The target was a bacterial Zf-CGNR multi-domain protein.

Target sequence: MVSDNDLANVRPLRGEPLALDLVNTEWVDAGVRRDLLENPAGTAVWLSEGDFEAPSSGLEDIRRHLIETRETLRLLLENQDEEQGRARLNAILDQGRVIAALGPSGPESAYDIAAGWEPAWHAAFNYLELLRDWPEARIKACAHPDCILYFLDTSKNGTRRWCDMRTCGNRAKVQRHYRRRKNG

Starting minibinder sequence: MSENQRRALDRFLRRAAARGVDVSDQVDRIIEILDRLAREPYDPETGGIYSTPFEFETSDGDPYVVVVYRDARPPGAEEPNFVISLYPIA

In silico complex, binder last:
């Protein structure tokens, strides 16, 4: 019997915009770095969660492109060498074209993307959509120092600090409370 | 099996056949996974859930991954919907 009961929540944060969701395929669990994309099975999970249809290329090619794109997005999000990050992102975006048209039912967009690049290209393109649609200050790293997750802060006043209050938020509150008792 | 489980399985079998992929040896395994996912408790804070992906090789040695997913049940729905995906590894 396949033991898969608890795999429903392998990652600590799901449901963020596609660019950030790709970045969040890596996380830290009790000091250990985890990677959903470490093998084809984890890649298939990510594709299925994102409702990507069966691609023309195999999972190994897709995985390599996803990892390259994730690393590129992380460079940009961490503000580590913005010029290299921009050049790498543009190289990924060059793998595809957006074709606009007016169809019988109104505006249409089609995509012409190199084989094996479809999911990675869409994640890279989503990053551009985020920058267009949101202030950069709304695209945030989790405030907990041991966390590497990113999220889009859609809260009314832009005040979300944690990827999840129940995990990273609570750990930060407990840590501050303990320190104050020790010093007091 | 529920109607939604049967519909997902039928769609999967048609898509595999259209691709020339023989999945007949995997059907019982997929049915077991569908039944197990159907019994998982609903958590409104969690989106859809999936089983551990599994790999198989065709008789020609071509490796594939199968992912079975149960969507988040809409309010008032009698049963959840399921999606079965087939991905070539190579």
């Amino acid at each position: 019997m396949v033991s898969d009961n608890d795999l429903a929540n392998v990652r600590p944060l799901r449901g963020e915009p596609l660019a950030l969701d790709l970045v969040n395929t890596e996380w830290v669990d009790a000091g250990v770095r985890r990677d959903l994309l470490e093998n084809p099975a984890g890649t298939a999970v990510w594709l299925s969660e994102g409702d990507f249809e069966a691609p023309s290329s195999g999972l190994e090619d897709i995985r390599r492109h996803l990892i390259e794109t994730r690393e590129t997005l992380r460079l940009l999000l961490e503000n580590q060498d913005e010029e290299q990050g921009r050049a790498r992102l543009n190289a990924i975006l060059d793998q595809g074209r957006v074709i606009a048209a007016l169809g019988p039912s109104g505006p249409e967009s089609a995509y012409d993307i190199a084989a094996g690049w479809e999911p990675a290209w869409h994640a890279a393109f989503n990053y551009l959509e985020l920058l267009r649609d949101w202030p950069e200050a709304r695209i945030k790293a989790c405030a907990h120092p041991d966390c590497i997750l990113y999220f889009l802060d859609t809260s009314k006043n832009g005040t979300r600090r944690w990827c999840d209050m129940r995990t990273c938020g609570n750990r930060a509150k407990v840590q501050r409370h303990y320190r104050r008792r020790k010093n007091g | 099996m529920s109607e939604n489980q049967r519909r997902a399985l039928d769609r999967f079998l048609r898509r595999a056949a259209a691709r020339g992929v023989d999945v007949s040896d995997q059907v019982d395994r997929i049915i077991e996974i569908l039944d197990r996912l159907a019994r998982e408790p609903y958590d409104p804070e969690t989106g859809g859930i999936y089983s551990t992906p599994f790999e198989f090789e065709t008789s020609d040695g071509d490796p594939y991954v199968v992912v079975v997913y149960r969507d988040a049940r809409p309010p008032g729905a009698e049963e959840p919907n399921f999606v079965i995906s087939l991905y070539p590894i190579a």

All structures and binding outcomes described here were computed, and none was measured.

The first candidate carried I33H, in the binder's second helix. With this change, the predicted complex seemed far more tightly bound. The isoleucine had made no steady contact with the target, whereas the histidine rested against target N5. Nearby, binder R29 gained a salt bridge with target D4, and binder R36 settled against target N5 and L7. A polar ring probably suited this polar stretch better than a hydrocarbon side chain did. This candidate became the working design.

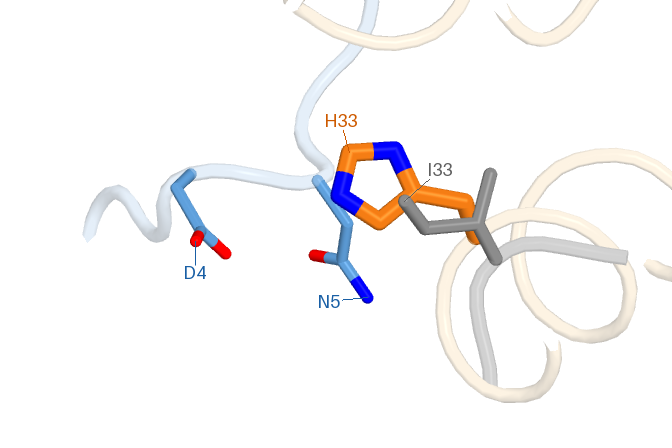
Binder change I33H beside target D4 and N5, with the old side chain in gray, the new one in orange and target residues in blue. These views use one predicted model apiece and draw its polar contacts as dashes; the text counts only contacts that most of the models share.

After V67I, in the binder's second strand, modelled binding moved downward relative to the working design. The valine had packed against target A44 and S48, while the isoleucine met A44 and V45. Binder R29 also lost its salt bridge with target D4, and binder H33 and R36 left target N5. The extra carbon may have disturbed how the strand lay against the target helix, and valine stayed.

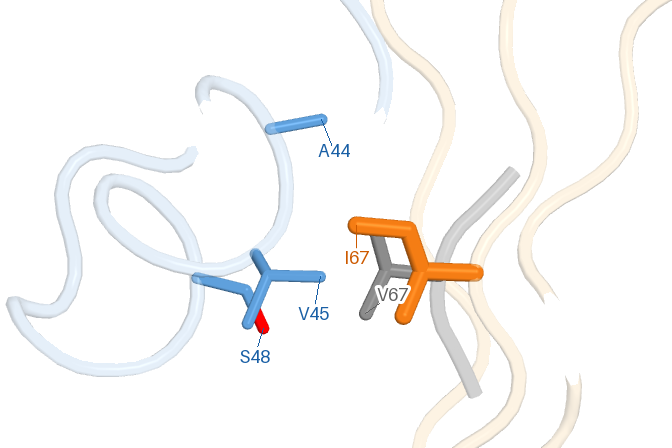
Binder change V67I with target A44, V45 and S48.

P88F, in the binder's third strand, seemed not to matter for predicted binding. Both residues made a backbone hydrogen bond with target L59, and the phenylalanine added packing against target G58. Elsewhere, binder S85 gained a hydrogen bond to target S48, while contacts with target D4, N5 and A8 were lost. These gains and losses may have cancelled out, and the change was not kept.

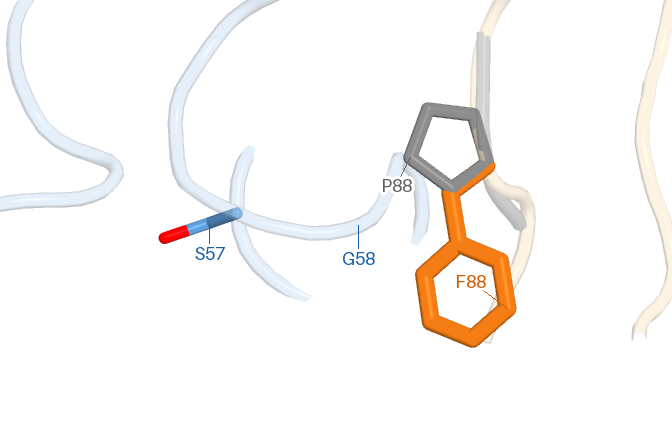
Binder change P88F with target S57 and G58.

Following P88R, at the same position, the binder was predicted to bind about as strongly as before. Arginine preserved the backbone bond to target L59 and added no contact of its own. Since proline, phenylalanine and arginine fared alike, this position probably contributed mainly through its main chain. The working design kept its proline.

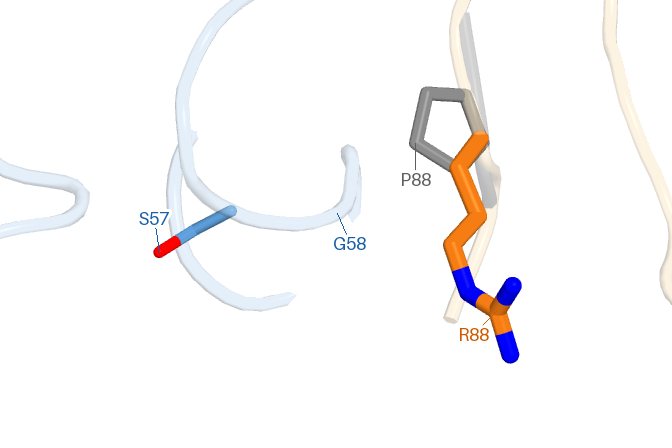
Binder change P88R with target S57 and G58.

A90S, at the binder's C-terminus, left the modelled strength of the interaction essentially alone. Alanine and serine each only grazed target G58, so the added hydroxyl apparently found no useful partner. As with the changes at position 88, binder S85 gained a hydrogen bond to target S48 while some packing against target N5 disappeared. Alanine was retained.

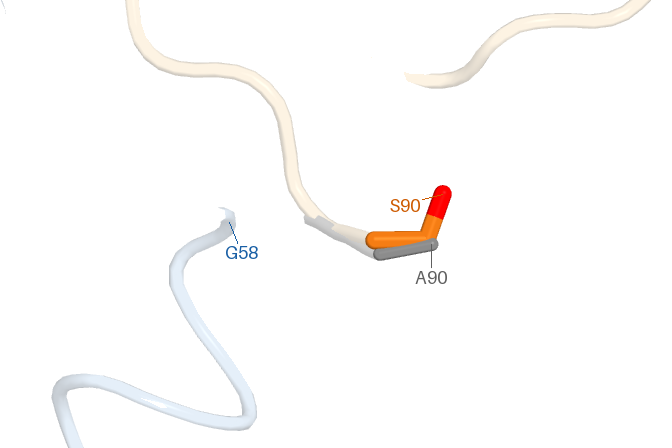
Binder change A90S with target G58.

The computed outcome of S85N, in the binder's third strand, was a more stable complex. The serine had scarcely reached target S48, but the longer asparagine hydrogen-bonded to it and lay against target E53. Binder I49 gained a backbone hydrogen bond to target R14 and packing against target E49, and binder S51 met target V45, although binder R29 and R36 lost their contacts near the target's N-terminus. The amide's reach may have helped seat the sheet on the target helix. S85N joined I33H in the working design.

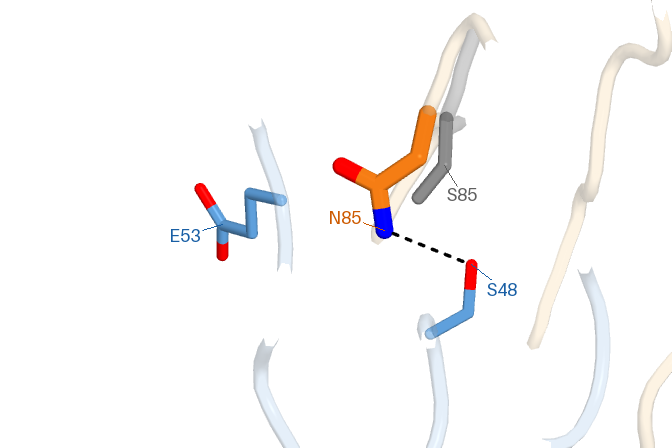
Binder change S85N with target S48 and E53.

With E45L, in a binder loop, the modelled complex seemed just as tightly bound. The glutamate had no consistent target partner in the working design. Leucine leaned on target R166, and binder Y50 picked up a contact with target N9. A small hydrophobic contact with a flexible, charged side chain may have been worth little, and the change was set aside.

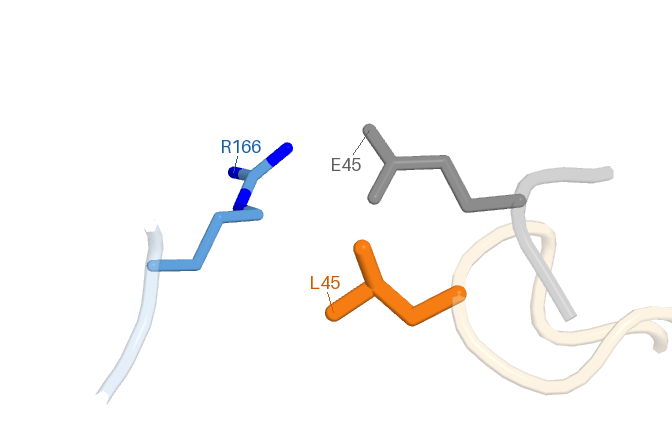
Binder change E45L with target R166.

Predicted binding after N85H, back in the binder's third strand, fell far below that of the working design. Histidine kept the hydrogen bond to target S48, packed against that residue and added a bond to target D51, but gave up target E53. The contacts that binder I49 and S51 had gained with asparagine passed to binder G48 and Y50. The bulkier ring may have shifted the binder on the target, at a cost that an extra hydrogen bond could not repay. Asparagine stayed.

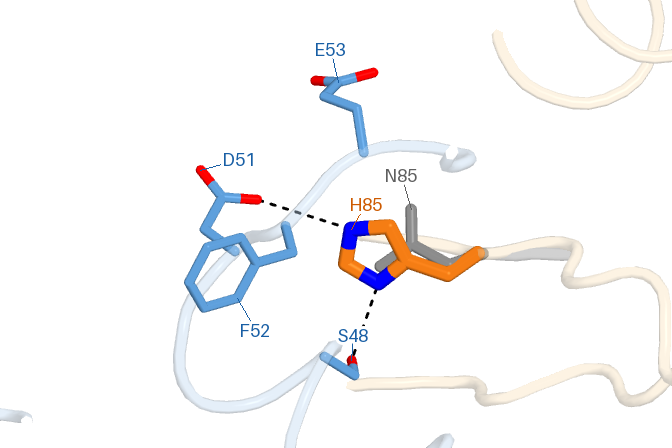
Binder change N85H with target S48, D51, F52 and E53.

T52S, in the binder's first strand, appeared to make no difference to computed binding. Either residue only brushed target N5 and L7, and no contacts changed elsewhere. The threonine's methyl group probably did little at the interface, and the working design remained as it was.

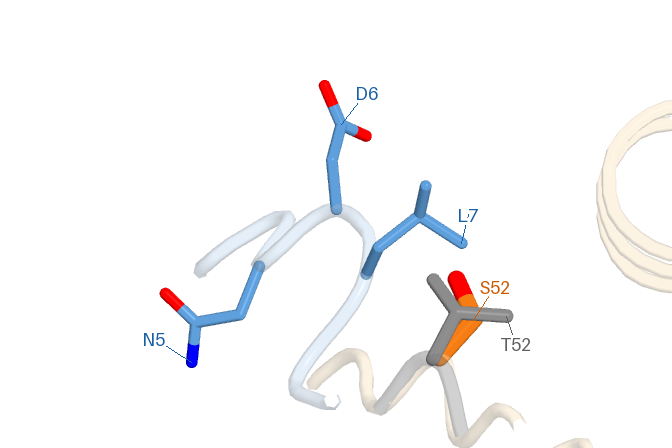
Binder change T52S with target N5, D6 and L7.

Following V65L, in its second strand, the binder was expected to hold the target more weakly. Valine had nestled among target P40, A41, A44 and L59, a hydrophobic patch. Leucine lost A44, and the backbone bond from binder I49 to target R14 also disappeared. Both side chains are nonpolar, so shape was the likelier cause: valine is shorter, branches closer to the backbone and generally favors strands. The change was dropped.

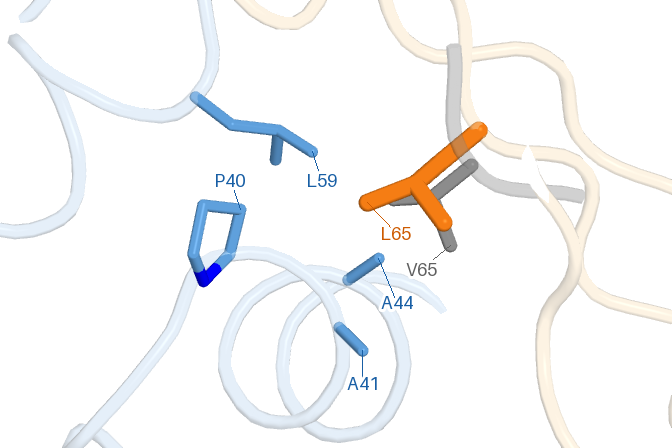
Binder change V65L with target P40, A41, A44 and L59.

The second-strand change V67I was tried again, now in a binder carrying N85, and it greatly weakened the predicted interaction. Both valine and isoleucine touched target A44, V45 and S48, so the local contacts did not explain the result. Farther away, binder Y87 gained target E53, but binder I49 lost target R14 and E49, and binder S51 lost target V45. As before, a little extra bulk may have unsettled other parts of the interface. Valine was again retained.

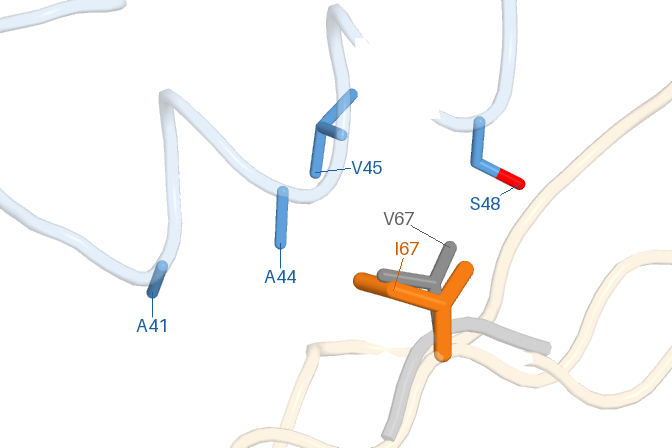
Binder change V67I with target A41, A44, V45 and S48.

The outcome of S51Y, in the binder's first strand, was a complex of about the same predicted stability. Tyrosine reproduced the serine's packing against target V45 and its hydrogen bond to target E49, and it also lay against target A8 and E49. Binder Y87 gained target E53, but binder I49 let go of target E49, so the ring may partly have replaced existing packing. Serine stayed in place.

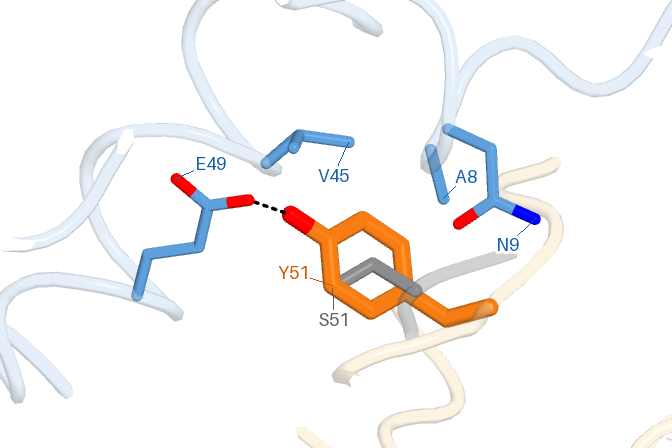
Binder change S51Y with target A8, N9, V45 and E49.

With I49V, in the loop before the binder's first strand, the computed complex seemed neither tighter nor looser. Valine kept both the backbone hydrogen bond to target R14 and the packing against target E49. Neither interaction appeared to need the isoleucine's extra carbon. The change was not carried forward.

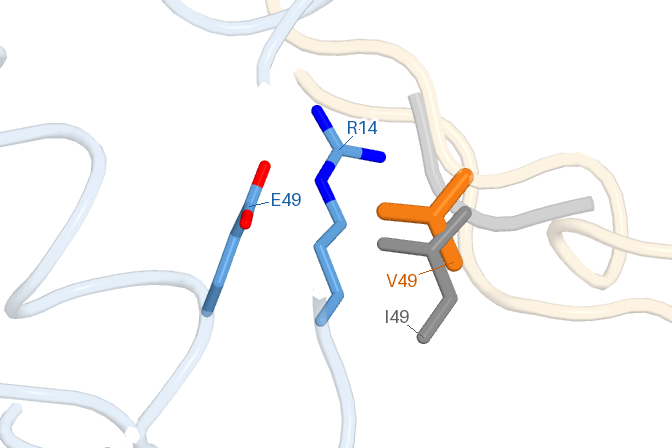
Binder change I49V with target R14 and E49.

According to the model, H33T, in the binder's second helix, moved binding downward. By this stage the histidine only skimmed target N5, and threonine had no steady target contact. Binder I49 and S51 lost contacts with target R14, E49 and V45, while binder T46 and G48 took up target R14 and binder Y50 met target V45. Threonine and the original isoleucine both branch at the beta carbon, which tends to be unfavorable in a helix, so histidine's advantage may have been partly structural. H33 was kept.

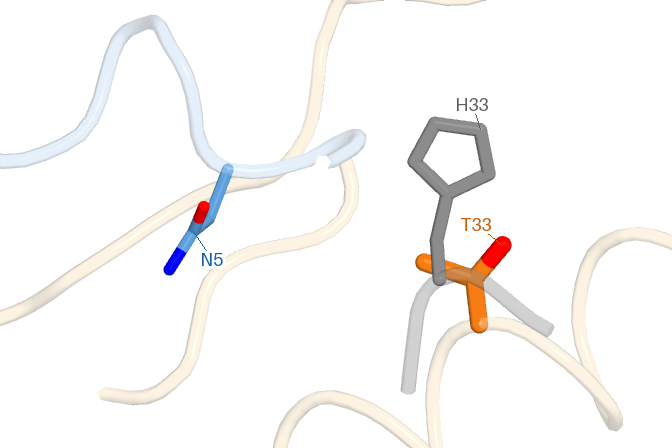
Binder change H33T with target N5.

I89Y, in the binder's C-terminal loop, seemed to hurt predicted binding badly. Like isoleucine, tyrosine packed against target P40 and E60 and made backbone hydrogen bonds with target L59 and E60, so its own contacts gave no explanation. However, binder G48 and Y50 again took over target R14 and V45 from binder I49 and S51. The large ring may have nudged the binder out of its preferred position. The working design kept isoleucine.

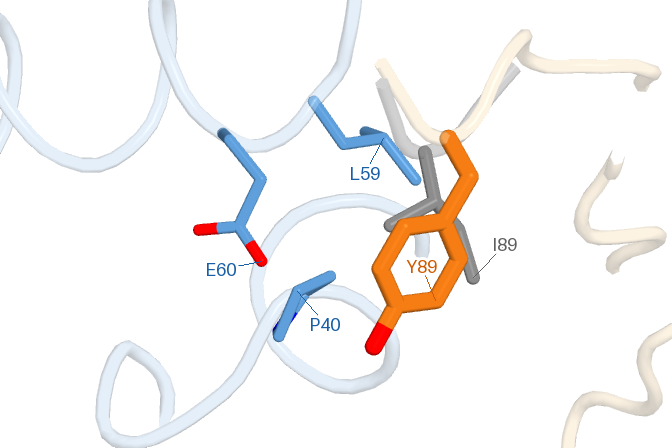
Binder change I89Y with target P40, L59 and E60.

Following Y69R, in its second strand, the binder was predicted to bind the target more strongly. Tyrosine had rested against target S48 and hydrogen-bonded to its backbone. Arginine preserved those interactions and added another hydrogen bond to S48, packing against target E49 and a salt bridge with target D51. Binder N85 shifted its packing from target E53 to S48. A long, positively charged side chain plausibly suited this acidic end of the target helix, and Y69R entered the working design.

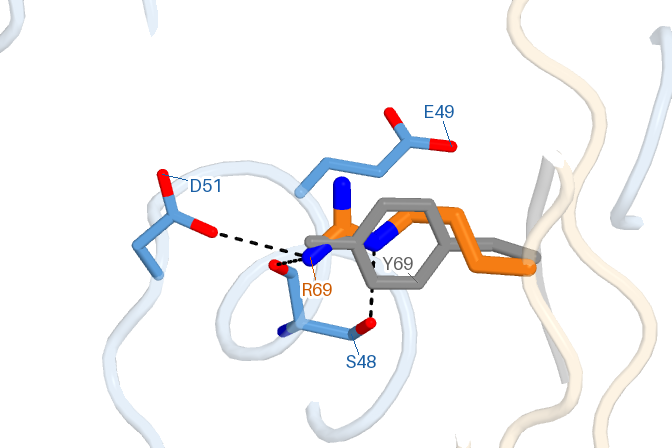
Binder change Y69R with target S48, E49 and D51.

V67W, also in the binder's second strand, severely weakened the modelled interaction. Valine had fitted against target A44, V45 and S48, but with tryptophan the binder could not be placed reliably on the target, so no new contacts could be described. Together with the isoleucine results, this suggested little room for anything larger than valine. The change was discarded.

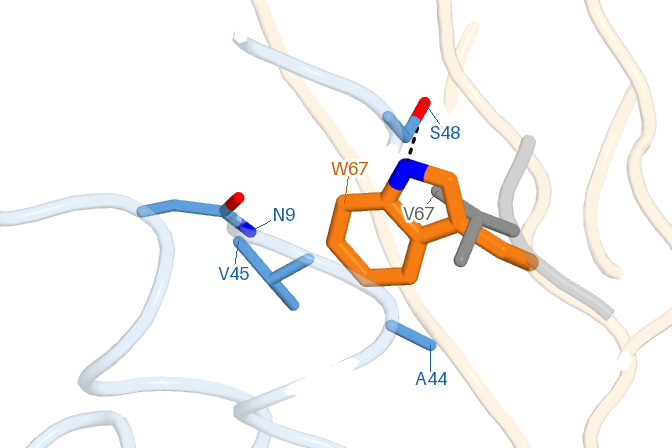
Binder change V67W with target N9, A44, V45 and S48.

The best design overall combined I33H, S85N and Y69R. It was predicted to bind far better than the starting design, and its interface was modelled with confidence.

Final sequence: MSENQRRALDRFLRRAAARGVDVSDQVDRIIEHLDRLAREPYDPETGGIYSTPFEFETSDGDPYVVVVRRDARPPGAEEPNFVINLYPIA

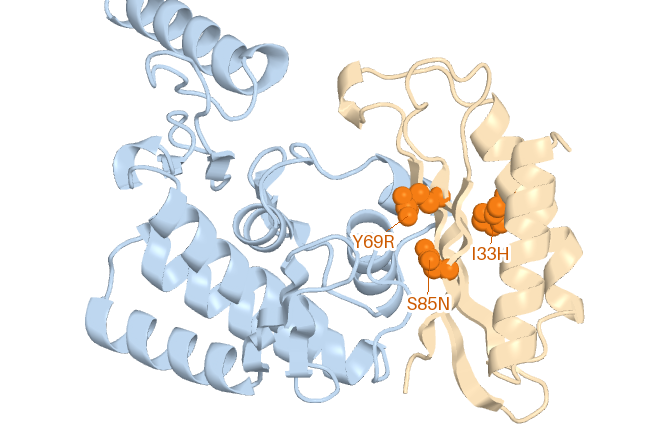
The whole final complex, with the target in pale blue, the binder in pale orange and the side chains that differ from the start as orange spheres.

For this target, the predictions favored a binder that laid its sheet along the target helix spanning P40 to E49. Compact nonpolar side chains formed the center: binder P53, V65 and V67 together covered target P40, A41, A44, V45 and L59. Binder Y87, which was never varied, packed against target A44, L47, S48, P55 and L59 and hydrogen-bonded to the target backbone. Binder P88 and I89 paired with the main chain of target L59 and E60.

Around that center, the predictions favored polar side chains of suitable reach: asparagine at binder position 85 for target S48, and arginine at position 69 for target S48, E49 and D51. Histidine was preferred over isoleucine and threonine at binder position 33, although its direct contact did not persist. At the rim, binder R15 and E45 formed salt bridges with target E53 and R166, respectively, though E45 also sat near the like charge of target D164. The changes tried at binder positions 45, 49, 51, 52, 88 and 90 made little predicted difference.

The predictions mainly disfavored extra bulk where the fit already appeared close: leucine at binder position 65, isoleucine or tryptophan at 67, histidine at 85 and tyrosine at 89. Several of these kept or even added local contacts while disturbing those of binder I49 and S51, so the favored side chains appeared to be those that suited their own site and also let the rest of the sheet stay seated.